# Substitutions in a minibinder against a Fur family regulator

The target was a bacterial Fur family transcriptional regulator.

Target sequence: MTLNNHPNKTRLDDLLARLRSAGHRITPQSLAIIKILAESREHPSVDQIYSRVHKDFPTTSLATVYNTLERLKEIGEVLELPRSSSGGSRYDGRNPHPHPHLVCTVCGAIEDLDIDLGPAAEEVAAKKGYADVHHRLEFYGVCPRCQRDERSK

Starting binder: MFLKFVNYEGYEVAVRLDEEGDGYIILYDEETDKEEVFELEKEDIELFKKESMQEKIIKKYLKLFKELQ

The two are predicted to dock like this:
Amino acid sequence: MTLNNHPNKTRLDDLLARLRSAGHRITPQSLAIIKILAESREHPSVDQIYSRVHKDFPTTSLATVYNTLERLKEIGEVLELPRSSSGGSRYDGRNPHPHPHLVCTVCGAIEDLDIDLGPAAEEVAAKKGYADVHHRLEFYGVCPRCQRDERSK
Amino acid sequence: MFLKFVNYEGYEVAVRLDEEGDGYIILYDEETDKEEVFELEKEDIELFKKESMQEKIIKKYLKLFKELQ
């Protein structure tokens, strides 16, 4: 059995190494932001990240959170998810590669999906002759909890 | 791996201890926008694992930080 516990190979380590190699300075507050993104399974919003970091560093600004997220987006290490009707953008720092999501249009809950578009994406590129084609796959609907709440109205 | 965040005397502090037995401390002063990263001495790494010693280690490196300013 191969141990997966490689020194300095956590997702947080990956993010820090990538930011440093891109010339970015790591302050304690930016490290706290990056840690939340590396470890959260909940696809946090800017406000949620801000609230958690602010507890440790009261001078944290929303601008600092936004700037940290933009730097991570620029180097391809965070995925910005669709805005819900009830809030701002959500972020996935654990898996920055495009992957399918299921979004509740009422409460904004986001779930990862394990669905493959299959040959359709490649067929589009071949049919139209485009190079470097990429796509996003997102599904929108009403989650079971919100369906129950709507029936109660 | 161990990561601790502290606001100490108005300075932002982050201490990281890695699994290879190394550690570092980041100190940042928002008022001056100055930051420094120090590699922790091996003795300080071991002491920092004890919660009662953490303030003493932070003060040691904060003193070094201030002397560089």

Every structure and every effect on binding described here came from computation, not experiment.

## Step 1

The binder received asparagine in place of Phe5 and glutamine in place of Asp18. On strand 1, Phe5 had rested against the target's Leu31, Ala32, Lys35, Asp56 and Phe57, while Asp18, on strand 2, had no lasting contact.

Predicted binding went down, and the starting design remained the template. The variant could not be placed reliably on the target. A small amide would cover that largely nonpolar patch poorly, making position 5 the likelier cause, though neither substitution was tested alone.

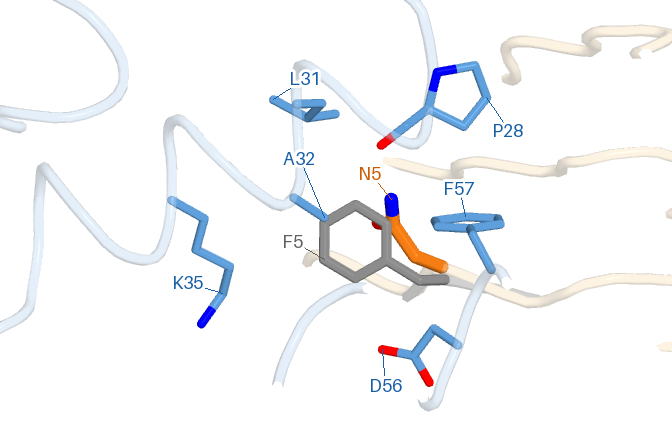
Asparagine in place of Phe5, overlaid on the template's pose near target Leu31 and Phe57, with old side chains gray, new ones orange and target residues blue. Here and below, any dashes link polar atoms that lie close in one sampled model; some don't hold up in repeat predictions, and the text doesn't count them.

## Step 2

Leucine went in place of Glu12 on strand 2, and lysine in place of Tyr28 on strand 3. Glu12 had touched the target's Pro28, Gln29 and Phe57 and hydrogen-bonded to Gln29, including its backbone. Tyr28 had lain against target Thr27 and Pro28.

With these swapped in, the design ended up a weaker predicted binder, with no dependable pose. Leucine's side chain cannot hydrogen-bond and lysine offers no ring to a proline, so either could have been responsible.

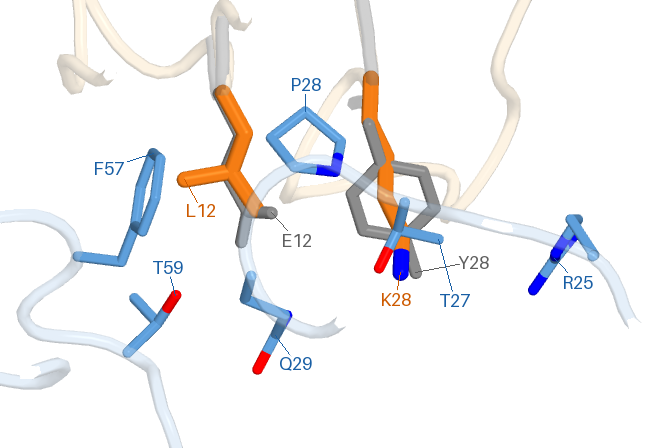
Leucine in place of Glu12 and lysine in place of Tyr28, overlaid on the template's pose near target Pro28 and Gln29.

## Step 3

Tyrosine was put in place of Phe5, whose ring met the target patch around Leu31, Ala32 and Phe57.

The model suggested that this hindered recognition of the target, and the binder's position became uncertain. Tyrosine adds only a hydroxyl, so the site may have lacked room or a hydrogen-bonding partner for it.

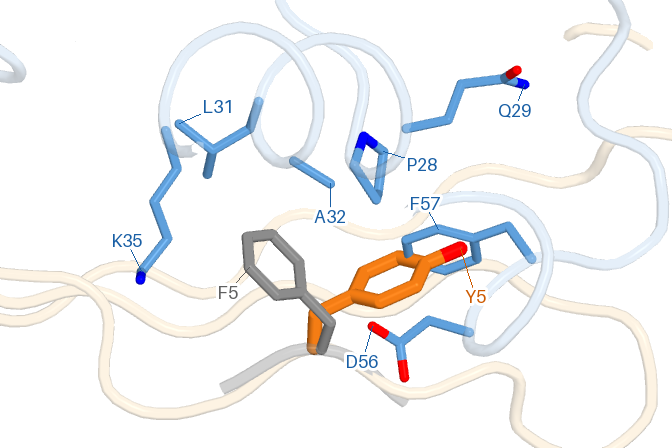
Tyrosine in place of Phe5, overlaid on the template's pose near target Leu31, Ala32 and Phe57.

## Step 4

Leucine alone went in place of Tyr28, the binder's ring against target Thr27 and Pro28.

Edited this way, the binder was expected to bind less strongly, and no trustworthy arrangement emerged. Nonpolar character was apparently not enough. Aromatic faces stack well on proline, which a branched side chain imitates poorly.

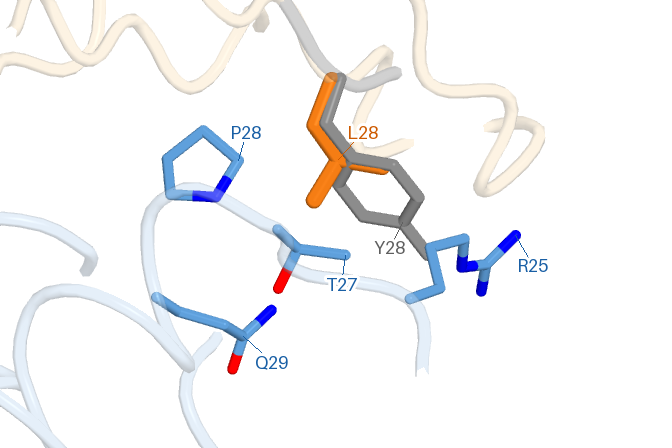
Leucine in place of Tyr28, overlaid on the template's pose near target Thr27 and Pro28.

## Step 5

Lysine was tried in place of Ile26, which pressed on target Pro28 from strand 3.

The variant probably bound less strongly, according to the model, which left its pose unresolved. Lysine may have traded compact nonpolar packing for a charge that was costly to bury.

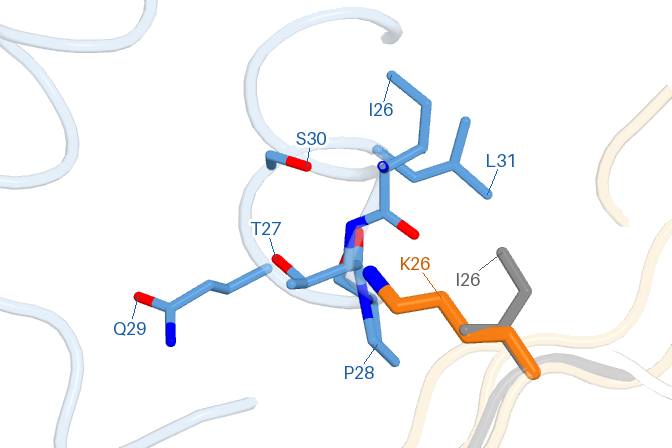
Lysine in place of Ile26, overlaid on the template's pose near target Pro28 and Leu31.

## Step 6

Arginine went in place of Tyr28, beside the target's Thr27 and Pro28.

Given this substitution, predicted binding dropped, without a credible complex. Arginine has a flat end, but it is charged and flexible. Together with the leucine and lysine results, this suggested a preference for an aromatic ring.

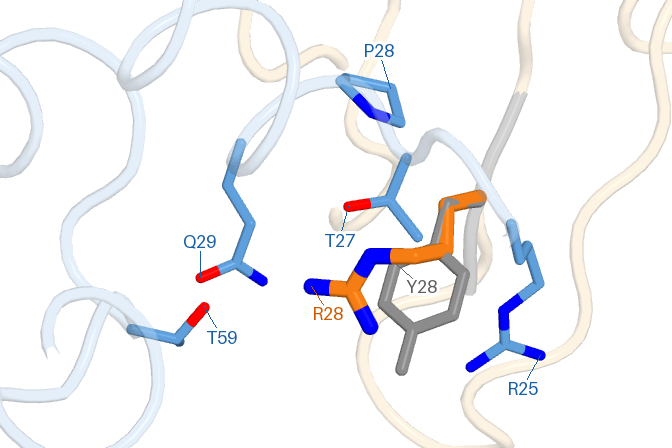
Arginine in place of Tyr28, overlaid on the template's pose near target Arg25, Thr27 and Pro28.

## Step 7

The binder took tryptophan in place of Val6 and serine in place of Glu19. Val6, on strand 1, had only grazed target Phe57, and Glu19, in a loop, had no regular partner.

Computed binding went down, and the placement was unreliable. The old contacts did not explain this, although bulky tryptophan might have disturbed the strand carrying the binder's Phe5.

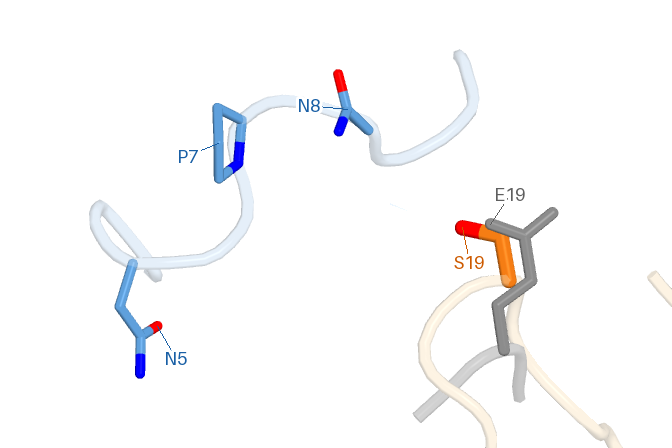
Serine in place of Glu19, near target Asn5, Pro7 and Asn8.

## Step 8

Serine went in place of Asp18, which had no persistent contact, and lysine in place of Glu30, a loop residue hydrogen-bonded to target Thr59.

The swap left a weaker predicted binder that the model could not position with assurance. Losing the hydrogen bond or reversing the charge might have mattered, but the serine's effect could not be separated.

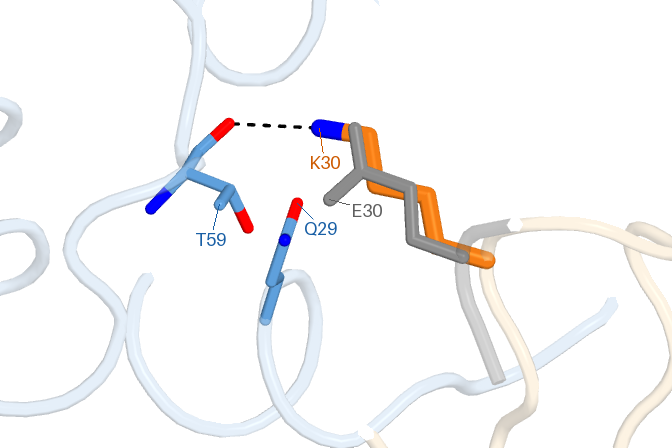
Lysine in place of Glu30, near target Gln29 and Thr59.

## Step 9

Aspartate was put in place of both Glu12 and Glu35. Glu12 had touched target Pro28 and Phe57 and hydrogen-bonded to Gln29. Glu35, on strand 4, had leaned on target Arg25 and formed a salt bridge with it.

The model suggested that the pair greatly enhanced recognition, and this became the template. Asp12 still met Pro28 and Phe57 and hydrogen-bonded to Gln29, though no longer to its backbone. Asp35 kept the salt bridge. Shorter side chains lose less freedom on binding, which may have helped, but the contacts did not explain so large a gain or assign it to either position.

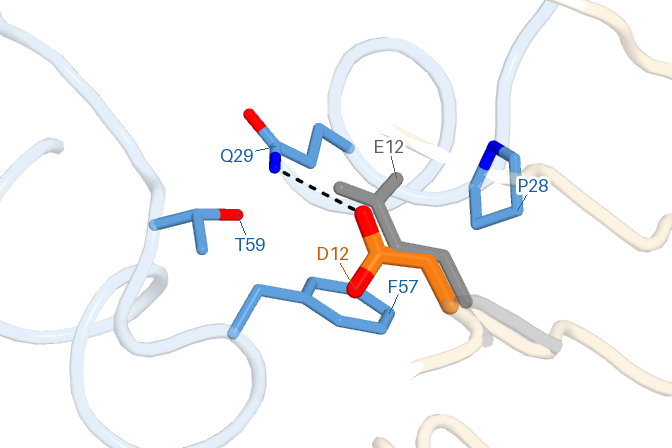
Aspartate in place of Glu12, near target Pro28, Gln29 and Phe57.

## Step 10

Tyrosine went in place of Asp18, and glutamate in place of Asp22 on strand 3. Neither aspartate had engaged the target consistently.

So edited, the binder was predicted to bind more strongly, and both substitutions entered the template. Tyr18 lay against target His6 and hydrogen-bonded to Asp13, while Glu22 only brushed target Met1 and His6. Elsewhere, the binder's Arg16 reached target Leu12, its Glu20 formed a salt bridge with Lys9, and its Tyr24 met Leu3. The pair probably helped by extending the interface along the target's N-terminal region.

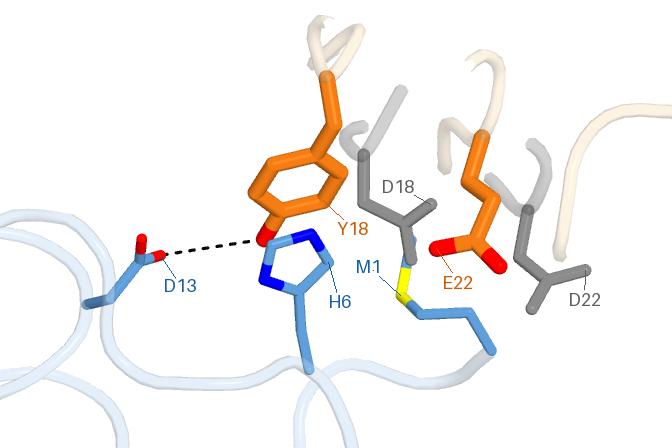
Tyrosine in place of Asp18 and glutamate in place of Asp22, near target Met1, His6 and Asp13.

## Step 11

Tyrosine was tried in place of Asp12, with aspartate in place of Glu20. Asp12 had contacted target Pro28, Gln29 and Phe57, and Glu20, in a loop, had paired with target Lys9.

The variant was predicted to bind about as strongly, so the template was kept. Tyr12 spread across target Pro28, Gln29, Phe57 and Pro58 and hydrogen-bonded to Thr59. Asp20 hydrogen-bonded to target His6 instead of bridging to Lys9. Gains and losses may have cancelled.

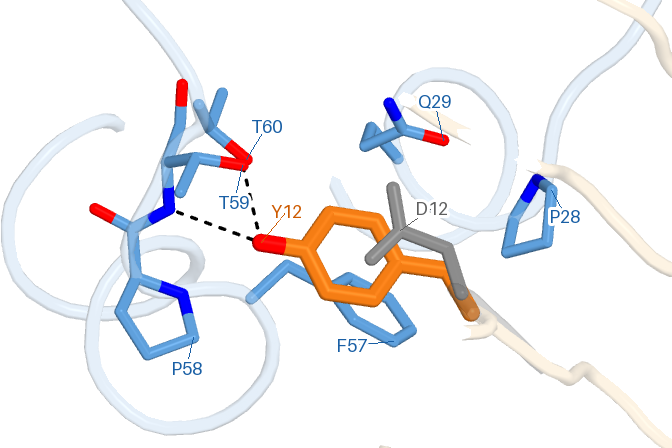
Tyrosine in place of Asp12, near target Pro28, Phe57, Pro58 and Thr59.

## Step 12

Alanine went in place of Leu3, and arginine in place of Tyr24. The binder's Leu3, on strand 1, had packed against target Leu31 and Lys35. Tyr24, on strand 3, had covered the target's own Leu3.

Given these substitutions, predicted binding dropped sharply, and no convincing pose remained. Both plausibly removed nonpolar packing, one by shrinking a side chain and the other by adding a charge, but their shares were unknown.

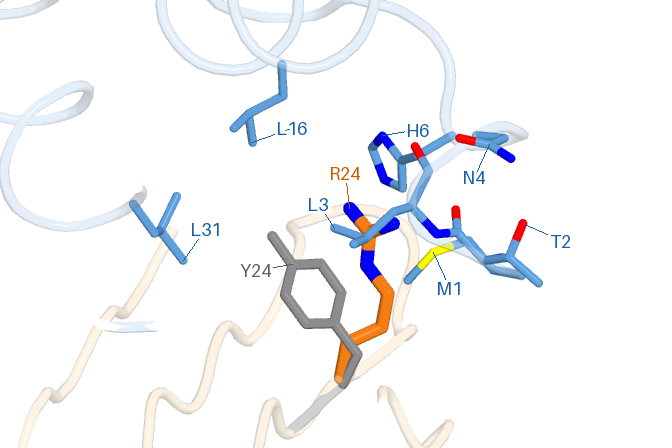
Arginine in place of Tyr24, overlaid on the template's pose near target Leu3, His6 and Leu31.

## Step 13

Proline was put in place of Asp35, which lay against target Arg25 and formed a salt bridge with it.

Predicted binding stayed roughly put, as did the template. Pro35 nestled against target Arg25, Ile26 and Thr27, while the binder's Leu3 lost target Leu31 and its Glu39 lost contacts with target Met1 and Thr2. The salt bridge seemed dispensable, perhaps because packing compensated.

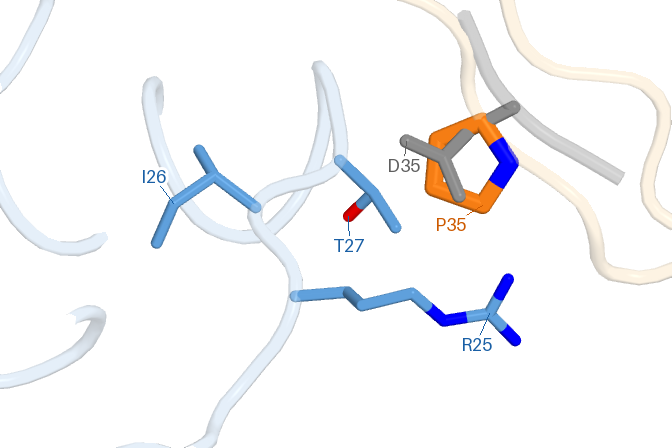
Proline in place of Asp35, near target Arg25, Ile26 and Thr27.

## Step 14

Methionine went in place of Glu22, which skimmed target Met1 and His6, and serine in place of Glu30, the partner of target Thr59.

With these swapped in, modelled binding ended up much like the template's, and neither was adopted. Met22 found no stable contact, and Ser30 hardly reached Thr59. The hydrogen bond to Thr59 thus appeared optional, making its loss an unlikely sole explanation for step 8.

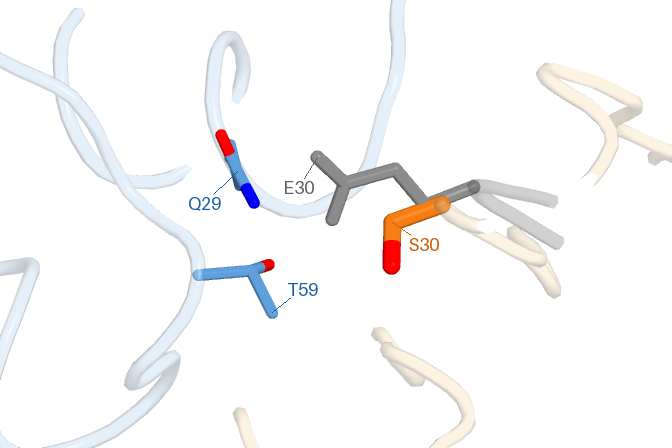
Serine in place of Glu30, near target Gln29 and Thr59.

## Step 15

Glutamine was tried in place of Asp35, the salt-bridge partner of target Arg25.

The model suggested that this enhanced recognition, and the variant became the template. Gln35 still rested on Arg25 but exchanged the salt bridge for a hydrogen bond to the backbone of target Ile26. The binder's Asn7 gained a backbone-to-backbone hydrogen bond with target Asp56, while its Tyr18 and Glu39 lost bonds to target Asp13 and the Thr2 backbone, respectively. Unlike the side chains tried here earlier, glutamine can donate a hydrogen bond, which may explain its advantage.

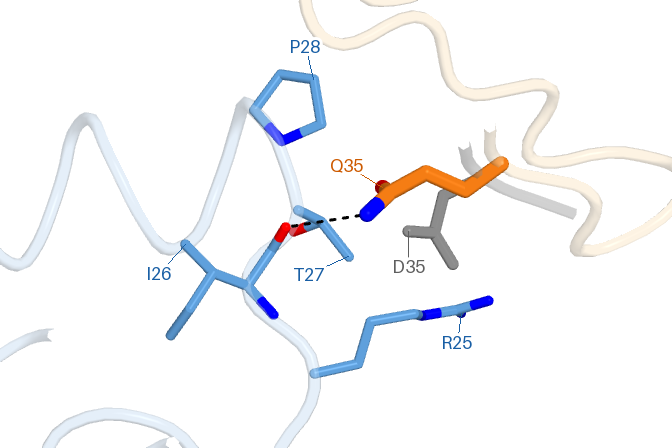
Glutamine in place of Asp35, near target Arg25 and Ile26.

## Step 16

Threonine went in place of Val37, which touched target Met1 from strand 4.

Edited this way, the binder was expected to bind about as strongly, and the template stood. Thr37 contacted target Leu3 instead. The two side chains have similar branched shapes, which probably sufficed here.

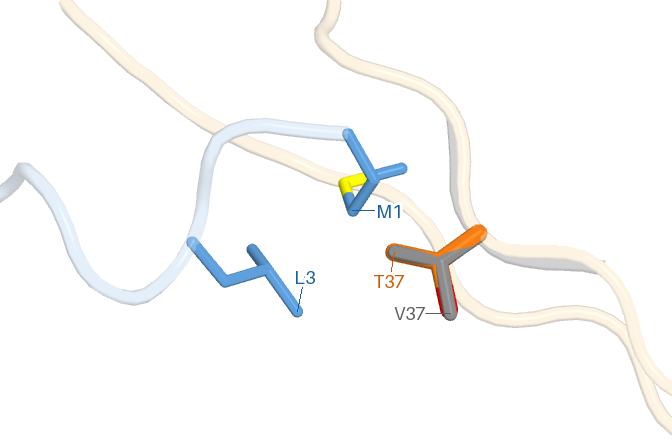
Threonine in place of Val37, near target Met1 and Leu3.

## Step 17

Isoleucine went in place of Val13, and leucine in place of Tyr18, both on strand 2. Val13 had lightly touched target Pro28 and Phe57, and Tyr18 had rested on target His6.

The variant probably bound about as strongly, by the model's estimate, and was not carried forward. Ile13 remained marginal, and Leu18 had no sustained contact. The binder's Asn7 gained target Pro58, while its Tyr24 lost target Leu3. The ring at position 18 therefore seemed replaceable in this setting.

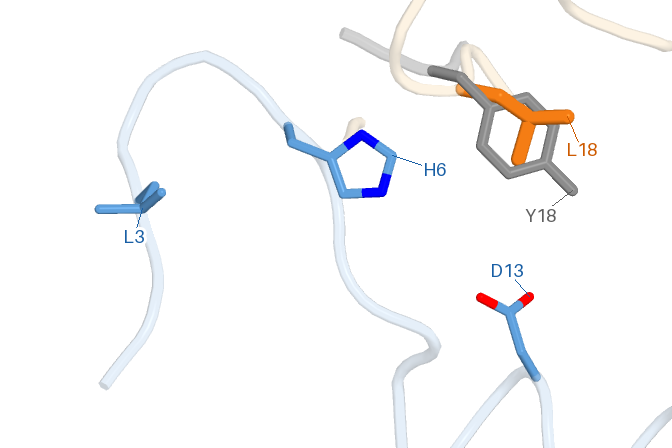
Leucine in place of Tyr18, near target Leu3, His6 and Asp13.

## What the predictions favored

The best design came from step 15 and carried Asp12, Tyr18, Glu22 and Gln35. Its predicted binding far exceeded that of the starting design, and its interface was modelled with confidence.

Final binder: MFLKFVNYEGYDVAVRLYEEGEGYIILYDEETDKQEVFELEKEDIELFKKESMQEKIIKKYLKLFKELQ

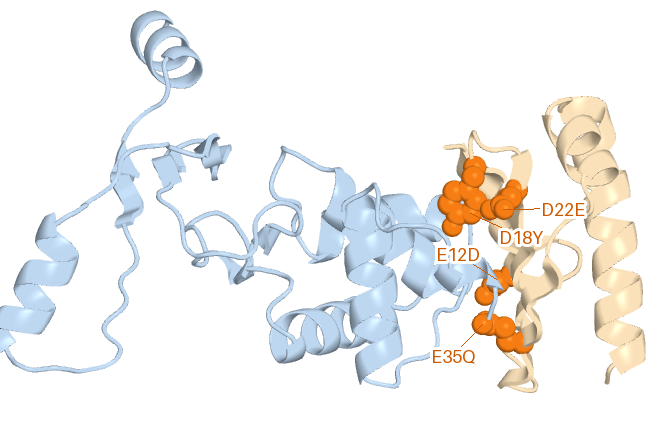
The final complex, with the target pale blue, the binder pale orange and side chains differing from the start shown as orange spheres.

The predictions favored a nonpolar center. The binder's Phe5 covered the target's Leu31, Ala32 and Phe57, while its Ile26 and aromatic Tyr28 met target Pro28. Binder Leu3 and Tyr24 also looked worth preserving, though they were only tested together.

Around that center, the predictions favored glutamine at binder position 35, reaching the backbone of target Ile26. Aspartate suited position 12, beside target Gln29, and Tyr18 with Glu22 extended contact toward target His6, although these gains came from paired substitutions. Positions 18, 22, 30 and 37 tolerated some variation.

The predictions argued against adding a hydroxyl to the binder's Phe5, putting lysine at position 26, or replacing the ring at position 28 with an aliphatic or positively charged side chain.